# Changing a nanobody against a hookworm ankyrin repeat protein

The target was an ankyrin repeat protein from Ancylostomatidae, possibly a single domain of it: MRGERSASKTSDEPPTEHQCSDALIAARLGHPNCLLRMSAEQLLQKDSLGETAMHKAARAKDYALAKLLLEKAPILRELTSLCGETPAHIAVAVGDDRIVELLLSGKTKDTLKAALTRDVNGTSVLIASVAHGNNKIALWLLKRFGKELASLPNVCKMTALHVAAAQANLDYIKNAIKCDPKSVDTRDVFGCTPCAYAVQGGNIYALRYLVEKAHAEISSVSCRADDGSTSSYHL

The starting binder was this nanobody (VHH), with residues numbered sequentially along each chain: QVQLQESGGGLVQAGGSLRLSCAVSGIIFRRYAVYWYRQAPGKQRELVAIITAIGGKKYADSAKGRFTISRDNTKNTVYLQMDNLKPEDTAVYYCNADNIGLSYWGQGTQVTVSS

A model of the two together, with the target as the first chain:
Amino acid sequence: MRGERSASKTSDEPPTEHQCSDALIAARLGHPNCLLRMSAEQLLQKDSLGETAMHKAARAKDYALAKLLLEKAPILRELTSLCGETPAHIAVAVGDDRIVELLLSGKTKDTLKAALTRDVNGTSVLIASVAHGNNKIALWLLKRFGKELASLPNVCKMTALHVAAAQANLDYIKNAIKCDPKSVDTRDVFGCTPCAYAVQGGNIYALRYLVEKAHAEISSVSCRADDGSTSSYHL
Amino acid sequence: QVQLQESGGGLVQAGGSLRLSCAVSGIIFRRYAVYWYRQAPGKQRELVAIITAIGGKKYADSAKGRFTISRDNTKNTVYLQMDNLKPEDTAVYYCNADNIGLSYWGQGTQVTVSS
């Protein structure tokens, strides 16, 4: 009897019994048993982008893998890539609510550090979530971390409110103003307020809300240098 | 209508130099950070260098000391000067412009370093 398609016997590797030498390979191939055998320290390995297995799990929207990794090596929630991104930055960009909550719902210093981390361009998870249109995530972050997160600017001093105004994101605008009413007139390095971005985007309903309900100063529809000089800035 | 166009790639002998350019249109360039990435056949894309909107620079370990990123806001162009090139630098090089987590990619330019 040859039952035997001997093809199975010529298989190069048994999938569940091989041991990956490398957390990034194990995460890419979806080999949780290999990851379970690794030490917490082995799980901290970074690839050529500076990304860990947790960054890869977030990009793949693999909640089960992300949960396993976080249980074995909690520090993974706060480790950053070469671009300064935490795994949460990637999770908000791809729009995975469950991984965002997994990474940021705890009450530890590591959770707060991860939530307040800005990438190399100063982009916070809140700015990124608004920019990607992931409003459920953005509002969850705003509710959980409040003004401390919402006020974090990028390197150009833009906040998530500036981004929301440029994108006509009225839902975020309403909630951000409720959280921090004074943010309505914040100027970035180009002298531009949220209103100025709403005007440049032609976002009439966002502009109307900012002026009429959020009490933005009428002069805020133009961009101005902070030193009193007038200059033209463009979005 | 945003366009990023890489140029300056080509064939060069080991030890030589190339200068890559990334010309950008359709955005307000001075607000954007620009990244250079590279990808060799069969390998994952890797970061090479970053220049932020306000001129801050960061390099991957493989590029430090050999590559220099710069920008000219009057020409809406970012440059990557690559010196002392090695066969390991052979890859397609891509520029990426990013503001606030929203990014645009170029088509890439081939760099080939012969031994």

All structures and binding effects described here were predicted by computation, and none was measured.

Trial 1. With R31S and L102V made together, recognition of the target was predicted to deteriorate. In the starting design, R31 in the binder's CDR1 lay against the target's F190, and L102 in CDR3 rested on A131 of a target helix. The variant could not be placed reliably on the target, so its contacts were unknown. Both changes shortened a side chain and may have removed useful packing, but their effects could not be separated. The starting design remained the running best.

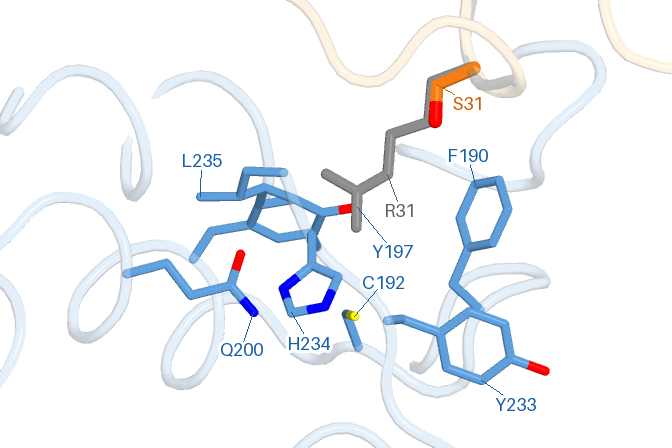
R31S, with the variant laid onto the earlier pose near target residues F190, Y197 and H234, showing the old side chain in gray, the new one in orange and the target's residues in blue. The close-ups each come from a single predicted structure, whose polar contacts are dashed; the description keeps to bonds found in a majority of the models.

Trial 2. A53V was tried in CDR2, and modelled binding to the target dropped. The binder's A53 had only grazed C156 in a target loop, and the valine variant had no dependable pose. Valine branches close to the backbone and might have crowded the loop or strained CDR2, although the contacts did not establish a cause. Alanine was kept.

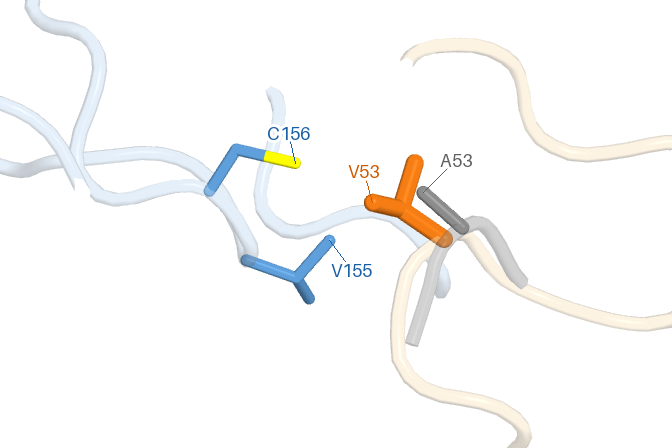
A53V, with the variant laid onto the earlier pose beside target residues V155 and C156.

Trial 3. Against the target, the variant with R30M and L102I was predicted to perform worse than the running best. The binder's R30, in CDR1, had leaned on the target's F190, and L102 on A131. No convincing arrangement of the new complex emerged. Methionine preserves much of arginine's length without its charge or hydrogen bond donors, while isoleucine preserves leucine's size but moves its branch. Either difference could have mattered, and both changes were discarded.

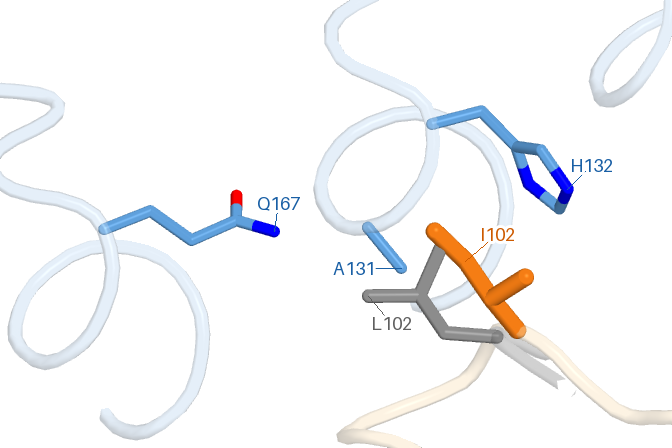
L102I with target residues A131, H132 and Q167.

Trial 4. R30F was evaluated alone, and this binder was computed to bind more weakly than the running best. An aromatic ring might seem a natural partner for the target's F190, which R30 had touched, yet the variant's placement was uncertain. With methionine in the previous trial, this suggested that greater hydrophobicity was not what position 30 needed. Arginine stayed.

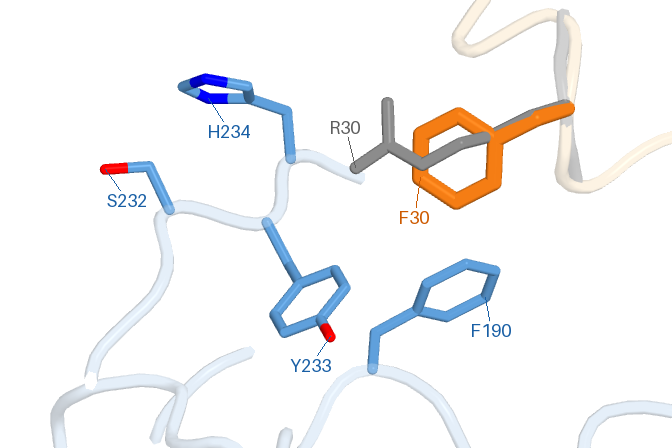
R30F, with the variant laid onto the earlier pose near target residues F190, Y233 and H234.

Trial 5. When I54L in CDR2 and I100A in CDR3 were made, predicted recognition of the target improved. The binder's I54 had pressed against the target's V155, which leucine only brushed. I100 had been set against the target's I127, A131 and V163, whereas alanine made light contact with those residues and with T123 and A128. Looser contacts did not readily explain a gain. Possibly the smaller residue let CDR3 settle more comfortably against the helix, but this trial isolated neither change. Both entered the running best.

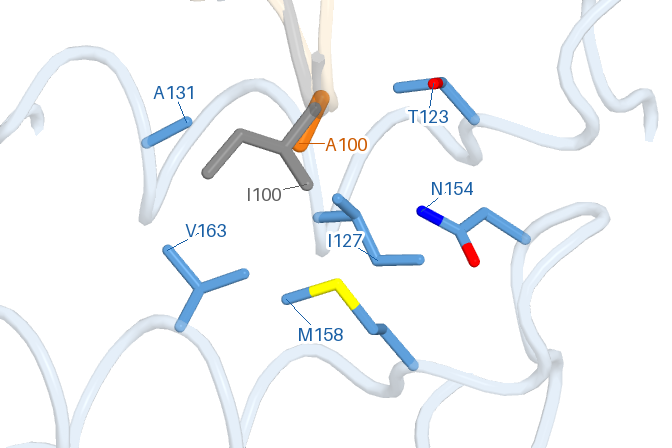
I100A with target residues T123, I127, A131 and V163.

Trial 6. N99L was tried in CDR3, and binding to the target rose sharply in the model. The binder's polar N99 had scarcely reached the target's N154 and M158, while leucine nestled against M158 and L235. Burying a hydrocarbon side chain between these nonpolar neighbours probably suited the site better than burying an amide. Elsewhere, the binder's R30 gained contact with the target's A225, A33 met N121, and framework residue Q44 formed a hydrogen bond to D47. As the only change, N99L accounted for the gain, and it was carried forward.

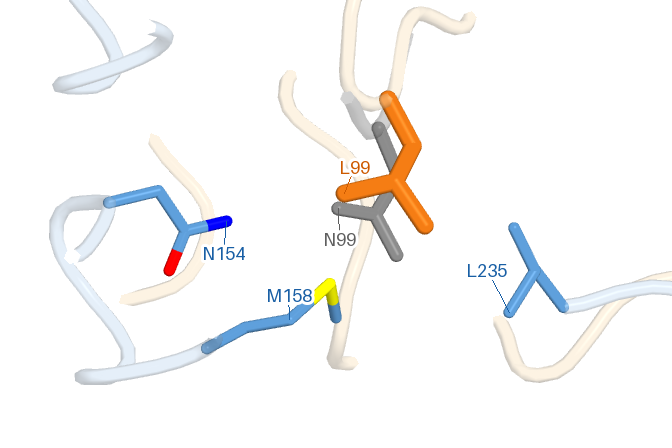
N99L with target residues N154, M158 and L235.

Trial 7. The variant combining G101D and L102T in CDR3 was predicted to perform far worse against the target than the running best. The backbone of the binder's G101 had hydrogen bonded to the target's H132, and L102 had covered A131. The variant could not be positioned with any certainty. Aspartate added bulk and charge where there had been no side chain, and threonine offered less nonpolar surface than leucine. Either could have disturbed the fit against the helix, and neither was retained.

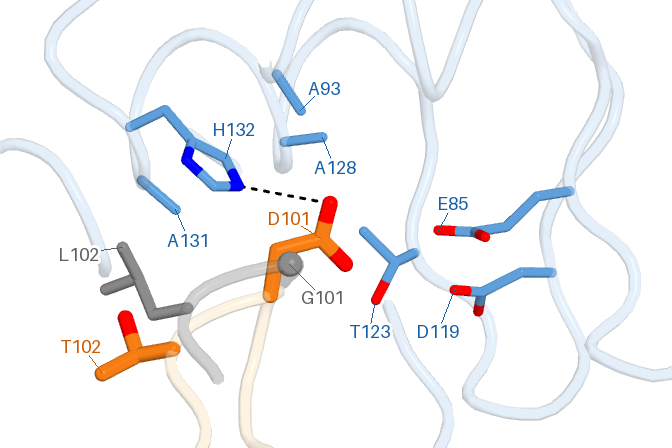
G101D and L102T with target residues including E85, D119, A131 and H132.

Trial 8. R31K and G101P were evaluated together, giving a binder expected to bind much more weakly than the running best. By this stage the binder's R31 lay along the target's Y197 and hydrogen bonded to Y197 and Q200. Lysine instead contacted F190, Y233 and H234, with a hydrogen bond to the H234 backbone. Proline touched the target's A131 but lacked glycine's backbone bond to H132. The binder's V2 also left H234, and R30 lost its contacts with R224 and A225. Lysine keeps the charge but not arginine's flat, branched tip, and proline restricts the backbone and has no amide hydrogen, so either could have been costly. The pair was rejected.

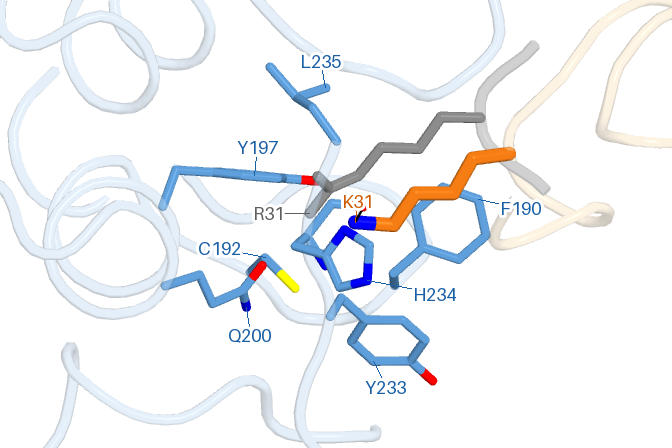
R31K with target residues including F190, Y197, Q200, Y233 and H234.

Trial 9. With R31S and A33K in CDR1, recognition of the target was predicted to deteriorate severely. The binder's R31 had been bonded to the target's Y197 and Q200, and A33 had sat against N121. No trustworthy pose was found for the variant. Serine was probably too short to replace arginine's bonds, and lysine may have been too long for the space alanine occupied. The running best was unchanged.

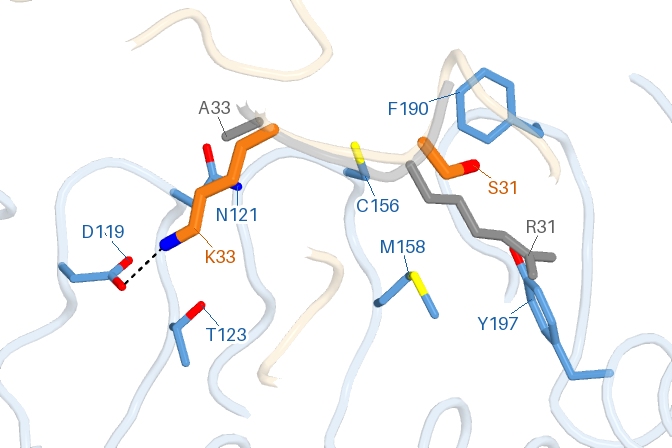
R31S and A33K with target residues including N121, M158, F190 and Y197.

Trial 10. R30N in CDR1 was tried with S103K in CDR3, and modelled binding rose. The binder's N30 kept contact with the target's F190 but gave up arginine's contact with A225 and its hydrogen bond to the R224 backbone. S103 had had no consistent partner, whereas lysine formed a salt bridge with the target's E85. The binder's R31 exchanged its packing on Y197 and bond to Q200 for packing on F190 and a bond to the A225 backbone, and L99 lost contact with M158. The new charge pair was a plausible source of the gain, as was removing a positive charge near the target's R224. Neither change was isolated, and both joined the running best.

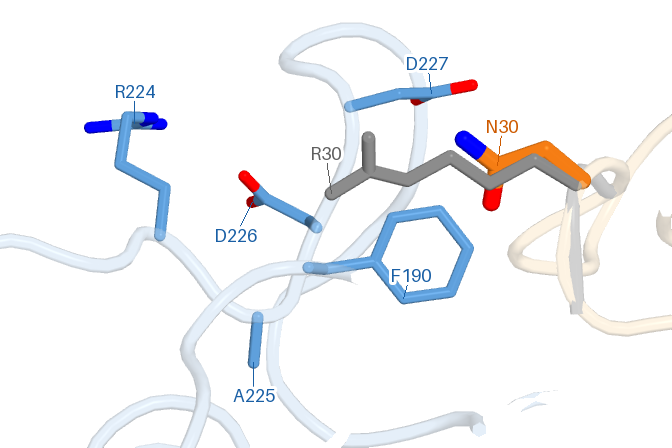
R30N with target residues including F190, R224, A225 and D226.

Trial 11. Against the target, the variant with Y32G in CDR1 and L54F in CDR2 fared far worse than the running best in the prediction. The binder's Y32 had rested on the target's L235, while glycine merely skimmed N121. L54 had come to lie against the target's C156 and V189, but phenylalanine met V155 instead. The binder's V2 lost H234, and I28 lost its packing on D226 and L235. R31 gained a salt bridge with the target's D188, while the binder's D98 approached the similarly charged E85. Removing the tyrosine may have loosened CDR1, though the bulkier residue at 54 could also have contributed. Both changes were set aside.

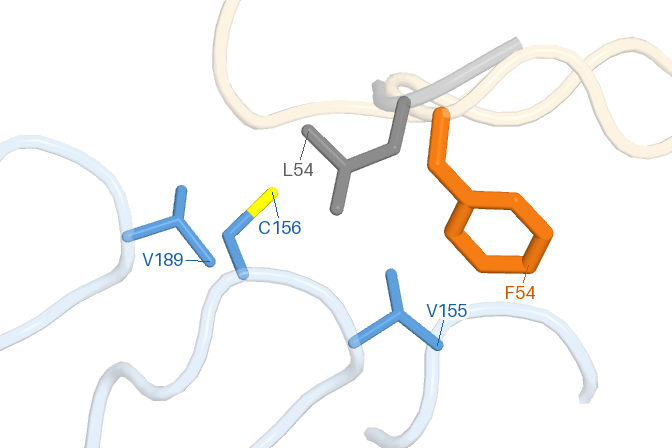
L54F with target residues V155, C156 and V189.

Trial 12. N30R and A100L were evaluated, and the computed binding was weaker than that of the running best. The restored arginine kept contact with the target's F190 and added packing and a backbone hydrogen bond with D226, but brought its positive charge close to R224. Where A100 had lightly touched the helix, leucine pressed into the target's I127, M158 and V163. The binder's R31 gained Y197 packing and a salt bridge to D226 but lost its bond to A225. Its L47 gained contact with C83, while V2 and I28 lost their packing on H234 and L235, respectively. Charge repulsion or crowding at position 100 may have outweighed the additions. N30 and A100 were kept.

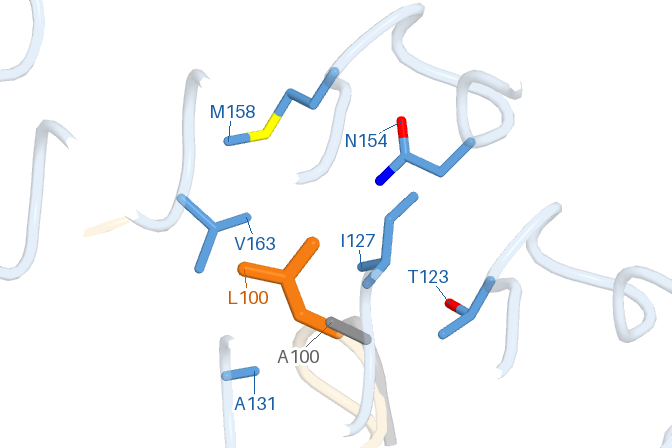
A100L with target residues including I127, A131, M158 and V163.

Trial 13. With L54I made alone, recognition of the target was predicted to continue essentially unaltered. The binder's L54 had contacted the target's C156 and V189, while isoleucine returned to V155, and the binder's V2 lost H234. These loops apparently accommodated either aliphatic shape. This hinted that I100A had driven the gain in trial 5, although other positions had since changed. Leucine stayed in the running best.

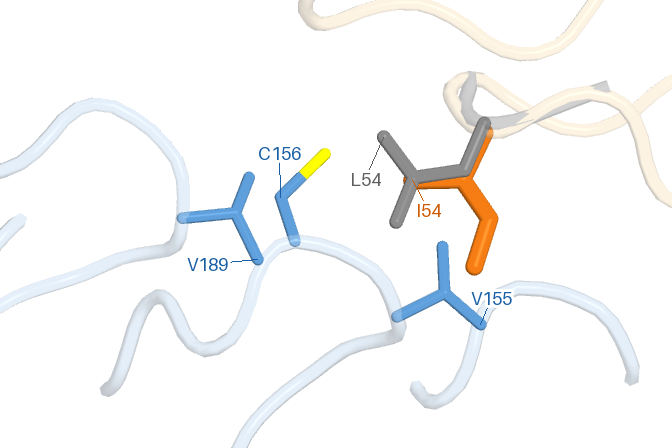
L54I with target residues V155, C156 and V189.

Trial 14. G26D in CDR1 was tried with L102P in CDR3, and predicted binding dropped steeply. The binder's G26 had grazed the target's H234, and aspartate found no stable partner. L102 had lain on the target's A131 and H132, but proline met R59, I90 and A93 as the whole binder shifted. The binder's V2 lost H234, I28 lost D226, and R31 lost its bond to A225. Proline may have reshaped CDR3, or replacing glycine may have strained CDR1. Neither change was carried forward.

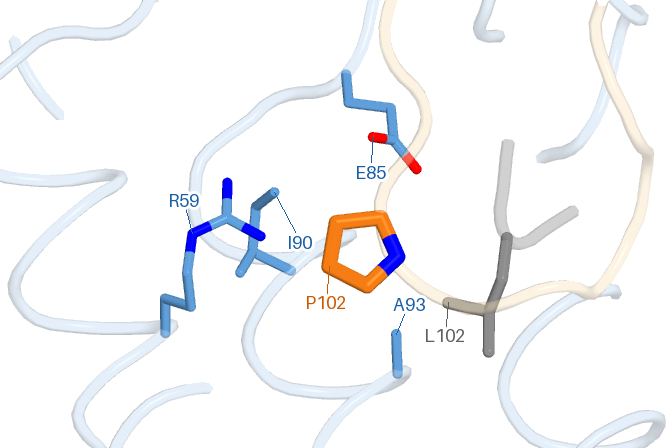
L102P, with the old binder laid onto the new pose, near target residues R59, E85, I90 and A93.

Trial 15. The variant with I28Q in CDR1 and I50W in CDR2 was predicted to perform much worse against the target than the running best. The binder's I28 had fitted against the target's A225, D226 and L235, with a hydrogen bond joining its backbone to that of L235. Glutamine touched H234 and L235 but lacked that bond. Tryptophan contacted the target's V120, as I50 had. The binder's V2 lost H234, R31 lost its bond to A225, and A33 lost N121. A polar residue may have seated CDR1 poorly, or the large ring may have held the binder away from the target. Both changes were dropped.

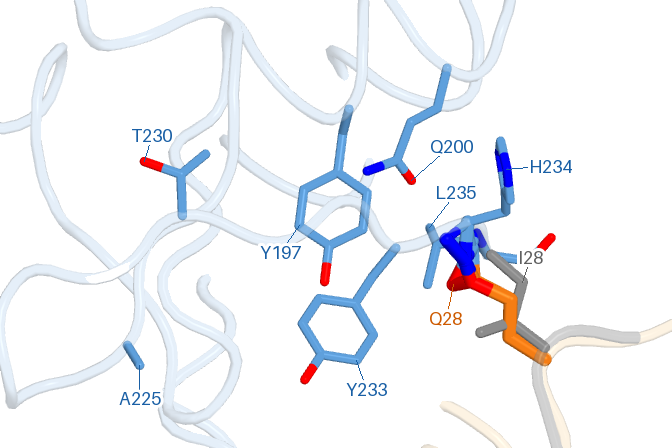
I28Q with target residues including A225, Y233, H234 and L235.

The best design overall came from trial 10 and carried R30N, I54L, N99L, I100A and S103K. It was predicted to bind far better than the starting design, and its interface was modelled with confidence. Its sequence was: QVQLQESGGGLVQAGGSLRLSCAVSGIIFNRYAVYWYRQAPGKQRELVAIITALGGKKYADSAKGRFTISRDNTKNTVYLQMDNLKPEDTAVYYCNADLAGLKYWGQGTQVTVSS

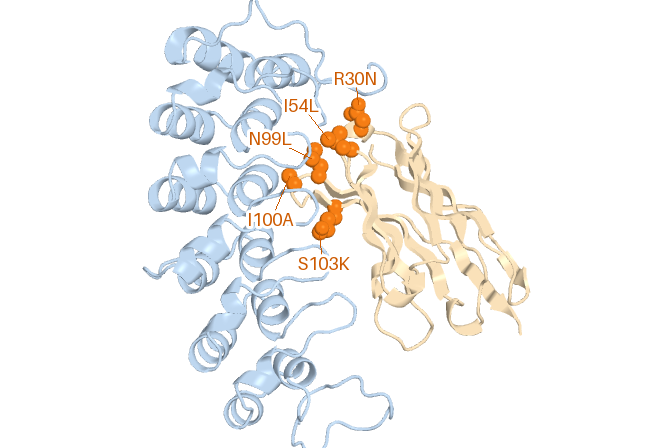
The whole final complex, with the target in pale blue, the binder in pale orange and the side chains that differ from the start as orange spheres.

For this target, the predictions favored a closely fitted CDR3. The clearest preference was for leucine at binder position 99, beside the target's L235. The leading design followed it with a small alanine at 100, glycine at 101 bonding to H132, leucine at 102 on A131 and H132, and lysine at 103 pairing with E85. Every variant replacing G101 or L102 fared worse, although each also carried another change.

In CDR1, the predictions favored nonpolar packing from I28 and Y32 on the target's L235, a compact polar N30 beside F190, arginine at 31 to reach Y197 and A225, and a small A33 against N121. This evidence also came largely from paired changes. In CDR2, they favored a small residue at 53, retention of I50 against the target's V120, and either leucine or isoleucine at 54. The binder's Y35, Y37, Q44, R45 and L47 completed the interface, mainly on the target loops at D47 to L49 and L82 to C83, but were never varied.

The changes most clearly disfavored were phenylalanine at binder position 30 and valine at 53, each tested alone. The paired trials also argued against proline at 101 or 102, shortening R31 or Y32, and adding bulk at 33, 50 or 100.